# Mutating a minibinder against Arabidopsis cysteine-rich repeat secretory protein 21

The target is putative cysteine-rich repeat secretory protein 21 from Arabidopsis thaliana.

Target sequence: LNQTNAYLHHKCVNDQGTYNSGTPYEKNLNSLIRTISTLNLNFGFVHSSNGDAPNSVFIKLQCRGDSYFSKCRSCLATANSEIRRRCPKNKEKIIWYDNCVLEISSIDTFNKIDYQNNFFMYNAKDVSGDIELFNKNTRDLLHELKEKANIKSKKDFMYAAGEKGLGEKKLYAMVQCTKDLTPNNCNVCLNWIMAKLPKCCKGKQGGRVLSTSCNFRYELYPFLMI

Starting minibinder sequence: SLRLRVDDAVIVAVRTTSGTVTRYRVTGTAFDDEPWVVVSPLDPDEDDDDLDVVVVDVDDDDADADGLPVDYTAARDADGRYVWTIRPRR

In silico complex, binder last:
């Protein structure tokens, strides 16, 4: 079970246009990646830029709260390699891994909630028994974790994980916002994606809703590295 | 109904009584040794790939209710690989 980096989804976004090999945009991107690849990533987050308009490049990386330092460096390397292969010419591109999200953009997205690029996942296995109670317990745990994630601490800022007993089973969950968000914007982002629970995952044994700005996950098995 | 193997995708097109169509790319994937489904909305202008399309008609009020209006089941085949079956909900 030594998963180094598990791919989830990506978006090659055309809204900001394209660039060709050898152009200033690509050179600025390559230089920026080299620079951020030297970071130790203690808090699993990068927001950085390179170049001047119209060739400015911005990078945002958020690693999952249990995947800082070397795991985050590994995820960055994998994410960059794969997003460059999948979206070679898009100025805006995003890739999600189980343990990180990498966004490349020609505009600065600092402290901005991404309402445009999102997706969800669910475990195809249905919950047995009282589905309404399960959904309530899931919603309640996720909201509890949202409140905890906004408590500033050196270690767990913008991230919270927890569990809740459901008789013979346990519900495991996490929430996370990218660290560039204010506490208010993190709360707004998480409320927004949690409102998708009925559409995403009602009655399913596991679910995830992901944007570049925030995500949550719940499962009936432990999924975080302790 | 359609059958998907790991990493196969289908388009689910939800069409309302008023004629609004919302399209989703739906992919079956085995993640954490579990049968996951990835659902990504498509922009209105996004071209369809050469994917099969499942069209589901709903009332305008039901377009945002209780998830996508399709049933998803997953089972292992004789080789132990997950296969998803997707069909309009009835």
């Amino acid at each position: 079970l030594n998963q180094t980096n598990a791919y989830l989804h990506h978006k090659c976004v055309n809204d900001q246009g394209t660039y060709n090999s050898g152009t200033p945009y690509e050179k600025n991107l390559n230089s920026l990646i080299r620079t951020i690849s030297t970071l130790n990533l203690n808090f699993g987050f990068v927001h950085s830029s390179n170049g001047d308009a119209p060739n400015s490049v911005f990078i945002k990386l958020q690693c999952r709260g249990d995947s800082y330092f070397s795991k985050c460096r590994s995820c960055l390397a994998t994410a960059n390699s794969e997003i460059r292969r999948r979206c070679p010419k898009n100025k805006e591109k995003i890739i999600w891994y189980d343990n990180c999200v990498l966004e490349i953009s020609s505009i600065d997205t600092f402290n901005k909630i991404d309402y445009q690029n999102n997706f969800f996942m669910y475990n195809a296995k249905d919950v047995s028994g009282d589905i309404e109670l399960f959904n309530k317990n899931t919603r309640d745990l996720l909201h509890e974790l949202k409140e905890k994630a906004n408590i500033k601490s050196k270690k767990d800022f913008m991230y919270a994980a927890g569990e809740k007993g459901l008789g013979e089973k346990k519900l495991y969950a996490m929430v996370q916002c990218t660290k560039d968000l204010t506490p208010n914007n993190c709360n707004v982002c998480l409320n927004w994606i949690m409102a998708k629970l009925p559409k995403c995952c009602k009655g399913k044994q596991g679910g995830r809703v992901l944007s570049t700005s925030c995500n949550f996950r719940y499962e009936l098995y432990p999924f975080l590295m302790i | 109904s359609l059958r998907l193997r790991v990493d196969d995708a289908v388009i689910v097109a939800v069409r309302t009584t008023s004629g609004t169509v919302t399209r989703y790319r739906v992919t079956g994937t085995a993640f954490d040794d579990e049968p996951w489904v990835v659902v990504s909305p498509l922009d209105p202008d996004e071209d369809d790939d050469d994917l099969d399309v499942v069209v589901v008609d709903v009332d305008d009020d039901d377009a945002d209710a209780d998830g996508l209006p399709v049933d998803y089941t997953a089972a292992r085949d004789a080789d132990g690989r997950y296969v998803w079956t997707i069909r309009p909900r009835r």

All structures and outcomes here are computed predictions that have not been tested by experiment.

## Trial 1: S40Y

S40Y, in strand 4 of the binder, is predicted to be harmful. The serine hydrogen-bonds to target H9, whereas tyrosine rests against target H9 and K11 without that bond. Farther away, binder D66 loses its salt bridge to target K202. A small polar group seems to suit this spot better than a bulky ring, and the starting design remains the parent sequence.

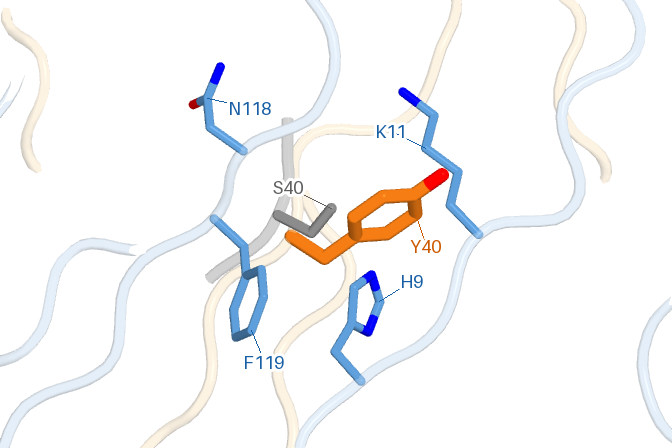
S40Y beside target H9, K11, N118 and F119, with the old side chain gray, the new one orange and target residues blue. These views use one predicted model apiece and draw its polar contacts as dashes; some don't hold up in repeat predictions, and the text doesn't count them.

## Trial 2: Y72I

Y72I, in binder strand 6, is superior by the score and enters the parent sequence. The tyrosine lies against target Y122, while isoleucine only grazes target Y122, A124 and K204. The backbone of binder P41 also gains a hydrogen bond to target K11. Looser contact at position 72 does not itself explain the gain, but a β-branched side chain, which generally favors strands, may fit the binder better here.

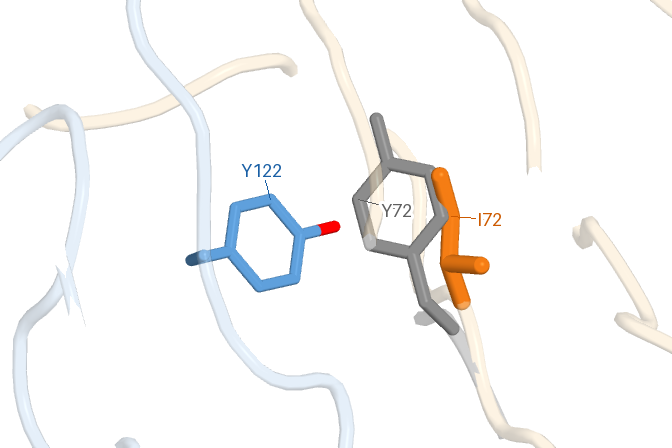
Y72I next to target Y122.

## Trial 3: G67D

The binder loop mutation G67D is inferior by the score, so glycine stays. Glycine sits lightly against target P198 and K199, and aspartate keeps only a faint contact with K199, forming no salt bridge despite the opposite charges. Binder F31 also loses contact with target D98. The loop may need the backbone freedom of glycine to approach this target helix.

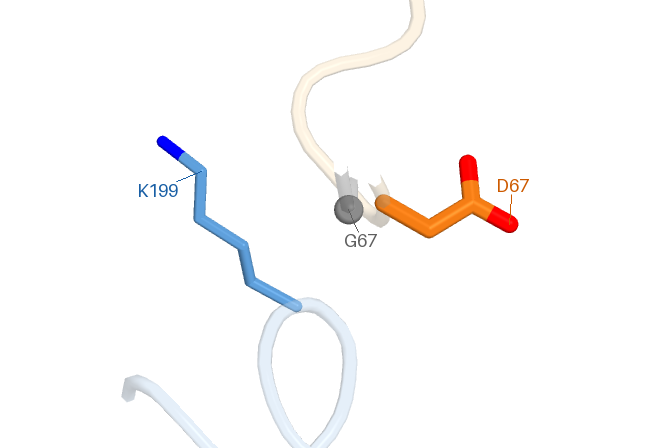
G67D near target K199.

## Trial 4: V37L

V37L, in binder strand 4, is predicted to be slightly helpful and is carried forward. Both residues press against target Y122 and pair with it through a backbone hydrogen bond. The differences lie elsewhere: binder V38 reaches target H9, binder V39 reaches target Y122, and binder G67 forms a backbone hydrogen bond with target K199. The longer side chain may let the binder settle a little more closely.

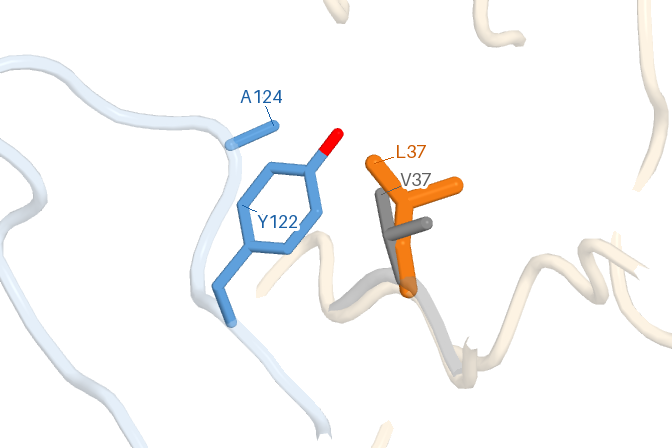
V37L with target Y122 and A124.

## Trial 5: V39Y

Further along the same strand, V39Y is predicted to be harmful. Tyrosine preserves the valine's backbone pairing with target F120 and its packing against target F120 and Y122, and adds a hydrogen bond to the backbone of target K199. However, binder F31 leaves target A6, D98 and R217 for M121. Making room for the ring may disturb the fit elsewhere. The parent sequence keeps valine.

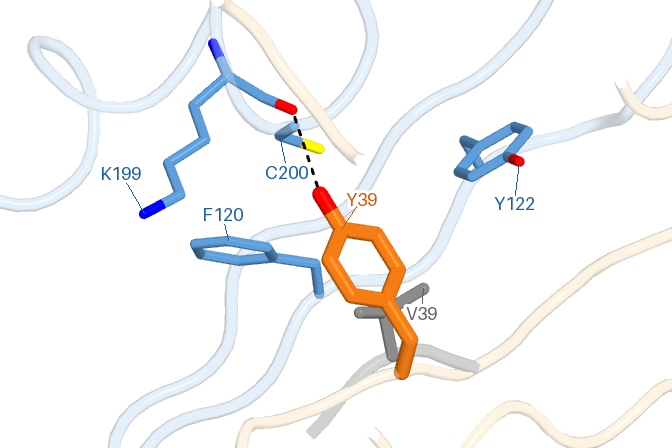
V39Y among target F120, Y122, K199 and C200.

## Trial 6: E34D

Shortening a binder loop residue with E34D is predicted to be harmless, but brings no gain and is not kept. Either acid hydrogen-bonds to target N123 and forms a salt bridge with target K125. Aspartate packs against those two residues instead of target Y221. Preserving the polar interactions probably matters more than the exact reach.

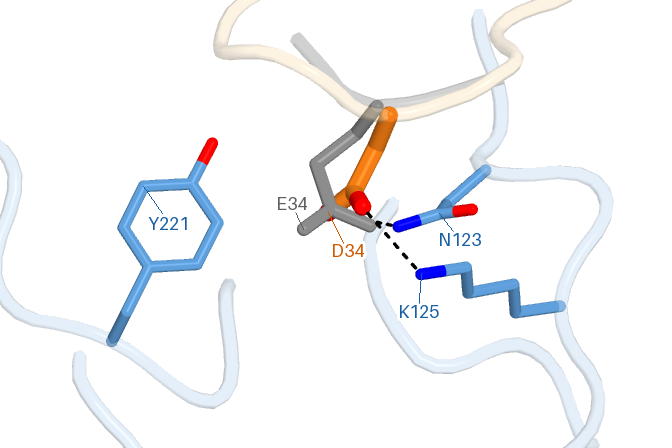
E34D with target N123, K125 and Y221.

## Trial 7: P41Q

By the score, P41Q in binder strand 4 is slightly superior, and it joins the parent sequence. Proline brushes target K11 and N118, and glutamine brushes only K11. Binder V38 loses contact with target H9, and binder S40 loses a hydrogen bond to target K11. These contacts do not explain the gain, though lifting proline's backbone constraint could ease the strand.

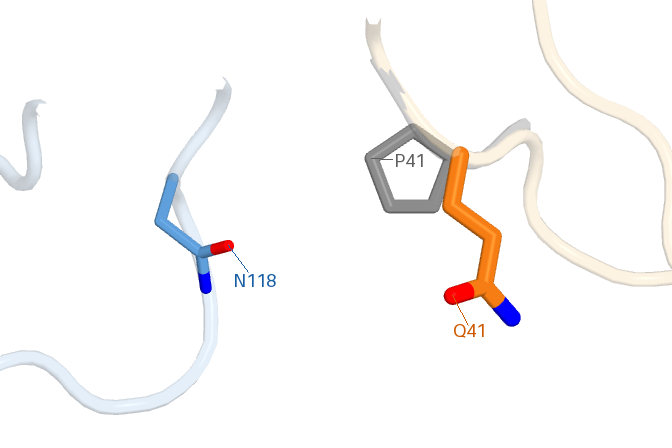
P41Q near target N118.

## Trial 8: W36V

W36V, in binder strand 4, comes out about level by the score, and tryptophan stays. The large ring spreads across target M121, Y122, N123, G206, G207, R208 and E219 and hydrogen-bonds to target Y221. Valine retains only the M121 contact. That so much can go at no clear cost shows that a residue's footprint can overstate its predicted importance.

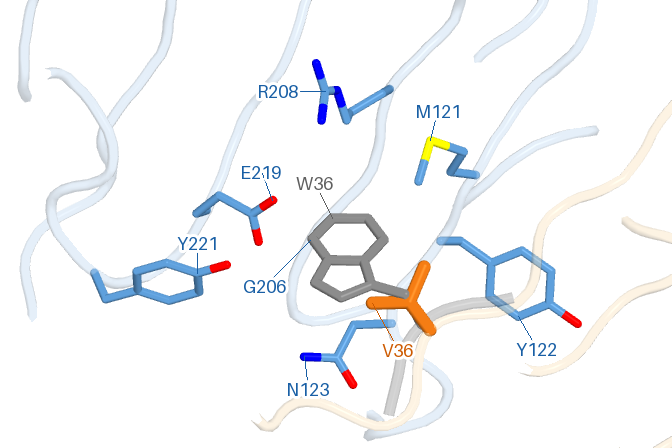
W36V with target M121, Y122, N123, G206, R208, E219 and Y221.

## Trial 9: A74V

In binder strand 6, A74V is predicted to be harmless, without earning a place in the parent sequence. Valine turns alanine's glancing contact with target A124 into firmer packing. Meanwhile, binder V39 loses contact with target Y122, and binder S40 loses its hydrogen bond to target H9. The gain and losses may cancel.

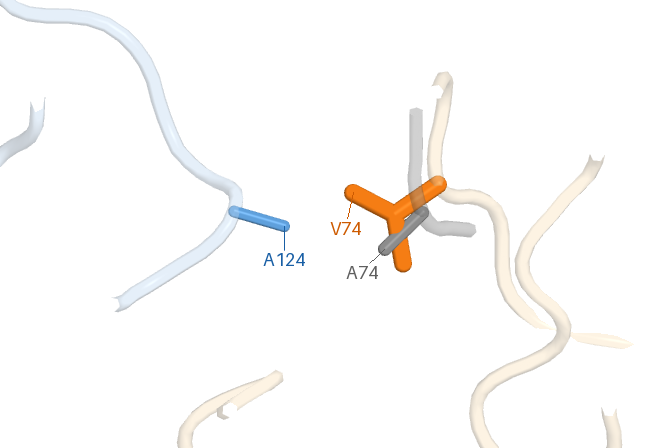
A74V beside target A124.

## Trial 10: W36Q

W36Q, in binder strand 4, is slightly inferior by the score and is dropped. Glutamine touches target N123 and hydrogen-bonds to target E219 and Y221, but gives up the rest of tryptophan's packing, including the contact with target M121 that valine preserves. Binder F31 also shifts away from target A6, D98 and R217. Polar bonds may be an imperfect substitute for nonpolar contact with the methionine.

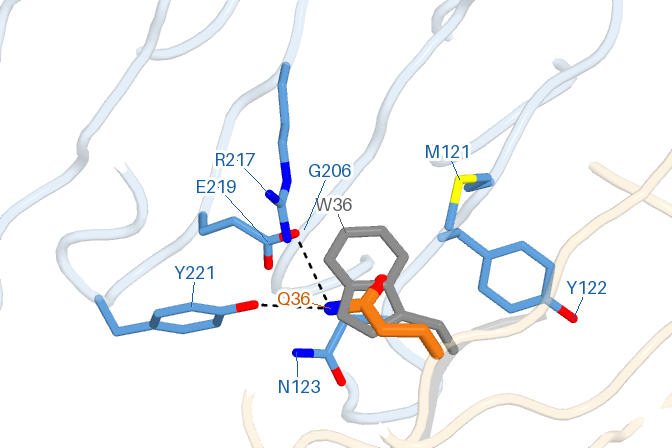
W36Q with target M121, Y122, N123, G206, R217, E219 and Y221.

## Trial 11: A65W

The binder loop mutation A65W is neither superior nor inferior by the score, so alanine remains. Tryptophan, like alanine, only skims target K199. The neighbors rearrange: the backbone of binder D64 gains a hydrogen bond to that lysine, while binder D66 loses its salt bridge to target K202. The added bulk apparently finds no pocket to fill.

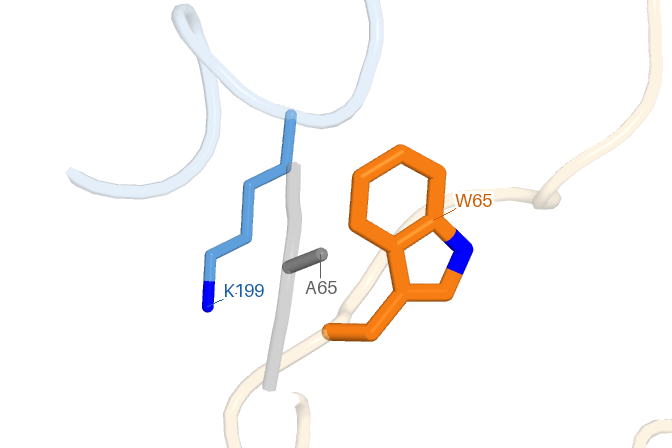
A65W near target K199, with the old binder laid onto the new pose.

## Trial 12: W36L

W36L, in binder strand 4, is predicted to be harmless but no improvement, leaving the parent sequence unchanged. Leucine reduces tryptophan's broad footprint to target M121 and N123 and cannot hydrogen-bond to target Y221. Tryptophan, valine and leucine all reach M121 and fare similarly, while glutamine misses it and slips a little. This suggests that nonpolar character counts for more than size here.

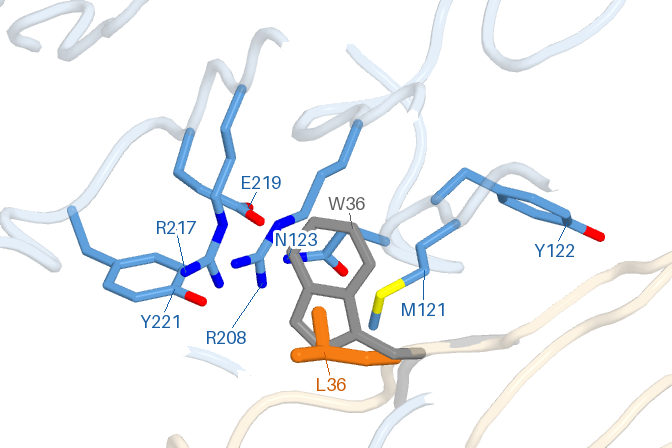
W36L with target M121, Y122, N123, R208, R217, E219 and Y221.

## Trial 13: E46Q

Removing a charge from a binder loop with E46Q leaves the score about the same, and the mutation is not kept. Neither residue makes a lasting contact with the target, and the other contacts are unchanged. This is the behavior expected of a position outside the interface.

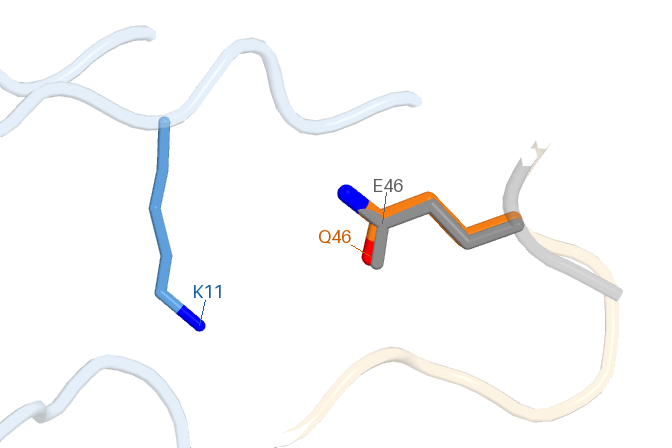
E46Q shown with target K11.

## Trial 14: F31W

F31W, in the binder loop before strand 4, is predicted to be harmful. Phenylalanine nestles among target A6, L8, D98 and R217, and tryptophan keeps all but the hydrophobic L8. Hydrogen bonds from binder W36 to target Y221 and from binder S40 to target H9 also disappear, although binder D43 gains a salt bridge to target K11. The larger ring probably fits this patch less well, and phenylalanine stays.

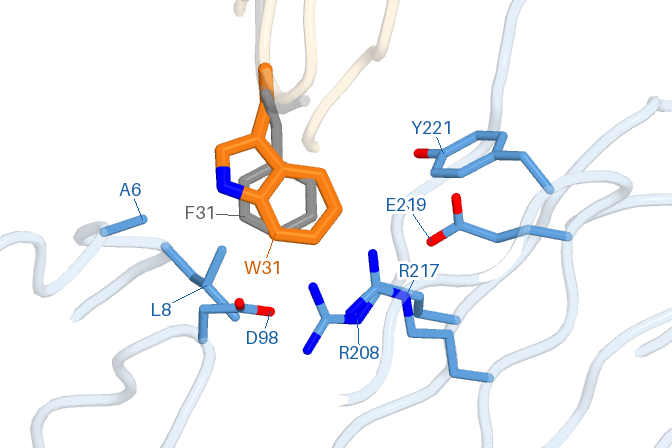
F31W among target A6, L8, D98, R208, R217, E219 and Y221.

## Trial 15: E34D

E34D, now in a parent sequence carrying Q41, is again predicted to be harmless and is again left out. The shorter loop residue keeps the hydrogen bond to target N123 and the salt bridge to target K125 while giving up contact with target Y221. Agreement across both backgrounds supports the view that either acid serves.

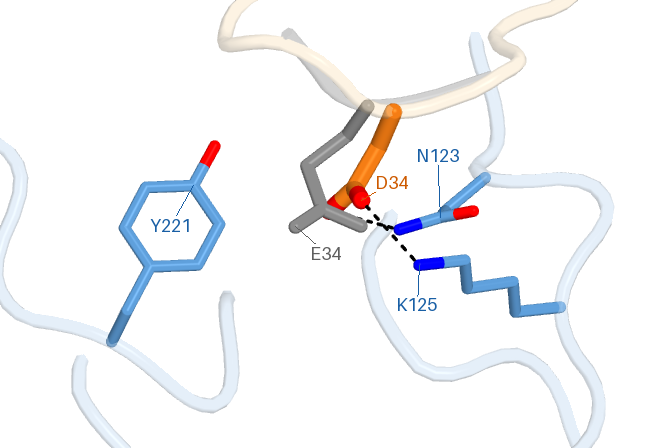
E34D beside target N123, K125 and Y221.

## Trial 16: L68E

L68E, in a binder loop, roughly ties with the parent sequence by the score and is not adopted. Leucine has only marginal contact with target K199, whereas glutamate lies against target Y122 and hydrogen-bonds to it. Binder W36, however, loses its bond to target Y221. That loss, or the cost of stripping water from a charged group, may offset the new contact.

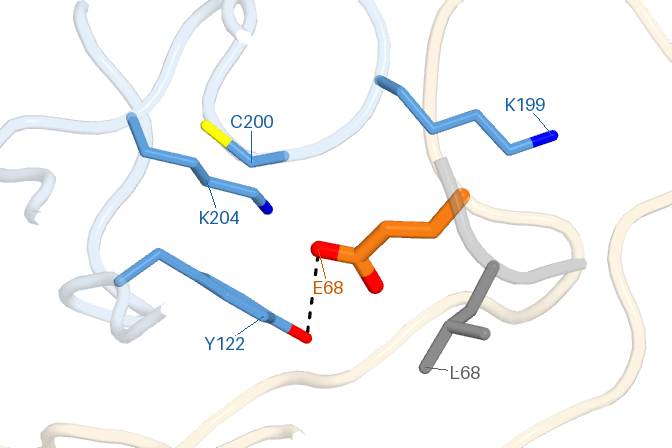
L68E with target Y122, K199, C200 and K204.

## Trial 17: I72W

With I72W in binder strand 6, the design is inferior by the score, so isoleucine stays. Tryptophan replaces light contact with target Y122 and A124 by packing and a hydrogen bond to Y122. At the same time, binder F31 trades target A6, D98 and R217 for M121. Both aromatic residues tried at position 72 rank below isoleucine, suggesting that a ring against target Y122 compromises the wider fit.

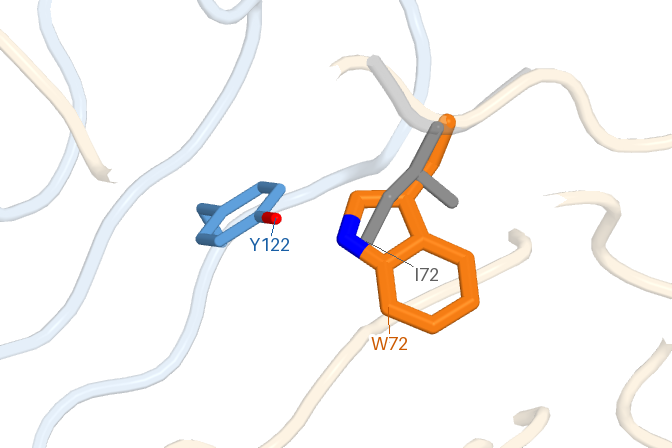
I72W next to target Y122.

## Trial 18: P35E

P35E, in the binder loop just before strand 4, is predicted to be very harmful and is discarded. Glutamate keeps the backbone hydrogen bond with target A124 but loses proline's packing against target A124 and K125, and forms no salt bridge with that lysine. Binder F31 leaves target A6, D98 and R217, and binder D32 approaches the like-charged target D98. Proline's rigid ring probably holds this whole loop in position.

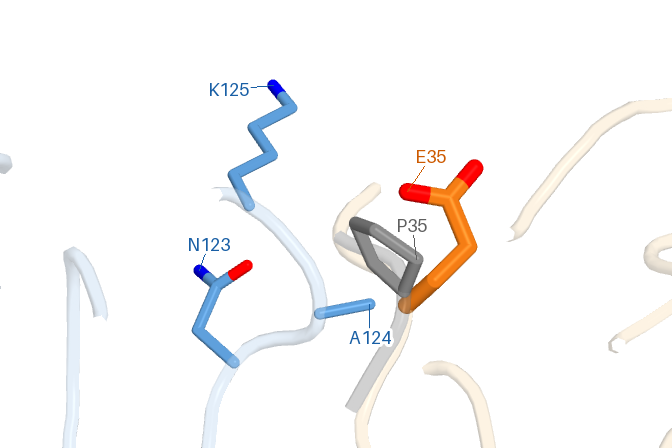
P35E with target N123, A124 and K125.

## The design with Y72I, V37L and P41Q

The best design overall comes from trial 7 and carries Y72I, V37L and P41Q. It is far superior to the start by the score, and its interface is predicted with confidence.

Final sequence: SLRLRVDDAVIVAVRTTSGTVTRYRVTGTAFDDEPWLVVSQLDPDEDDDDLDVVVVDVDDDDADADGLPVDITAARDADGRYVWTIRPRR

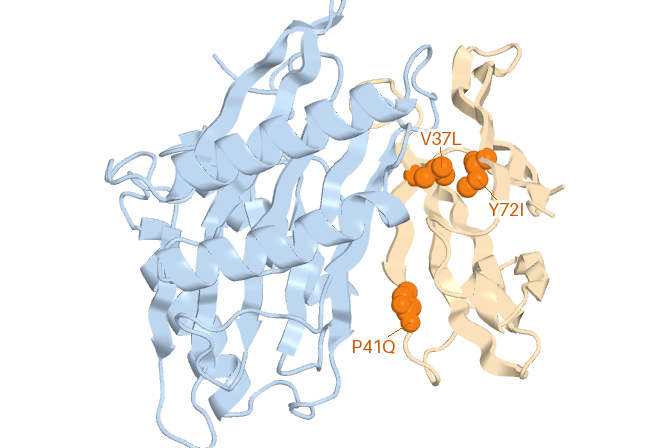
The final complex, with the target pale blue, the binder pale orange and the side chains changed by Y72I, V37L and P41Q as orange spheres.

## What this target wants from a binder

The predictions favor a binder strand whose positions 37 and 39 pair with the backbone of target Y122 and F120. Its side chains are mostly nonpolar: tryptophan, leucine or valine at 36, leucine slightly ahead of valine at 37, and valine rather than tyrosine at 39. Binder V38 covers target F119 and M121, though no alternative is tested. Beyond these, the binder does better with a small polar serine at 40, facing target H9, and slightly better with glutamine than proline at 41.

In the preceding binder loop, the predictions favor phenylalanine at 31 against target A6, L8, D98 and R217, and especially proline at 35. Either acid at binder position 34 pairs with target K125, while the unvaried binder D32 and D66 form salt bridges with target R217 and K202. Glycine is preferred to aspartate at binder position 67, and isoleucine to an aromatic ring at 72.

The binder changes to avoid, by these predictions, are glutamate at 35, aspartate at 67, tryptophan at 31, bulky rings at 39, 40 and 72, and, more mildly, glutamine at 36. Several unfavorable mutations add a local hydrogen bond while binder F31 slips from its patch, so any new contact needs to be weighed against what happens across the rest of the interface.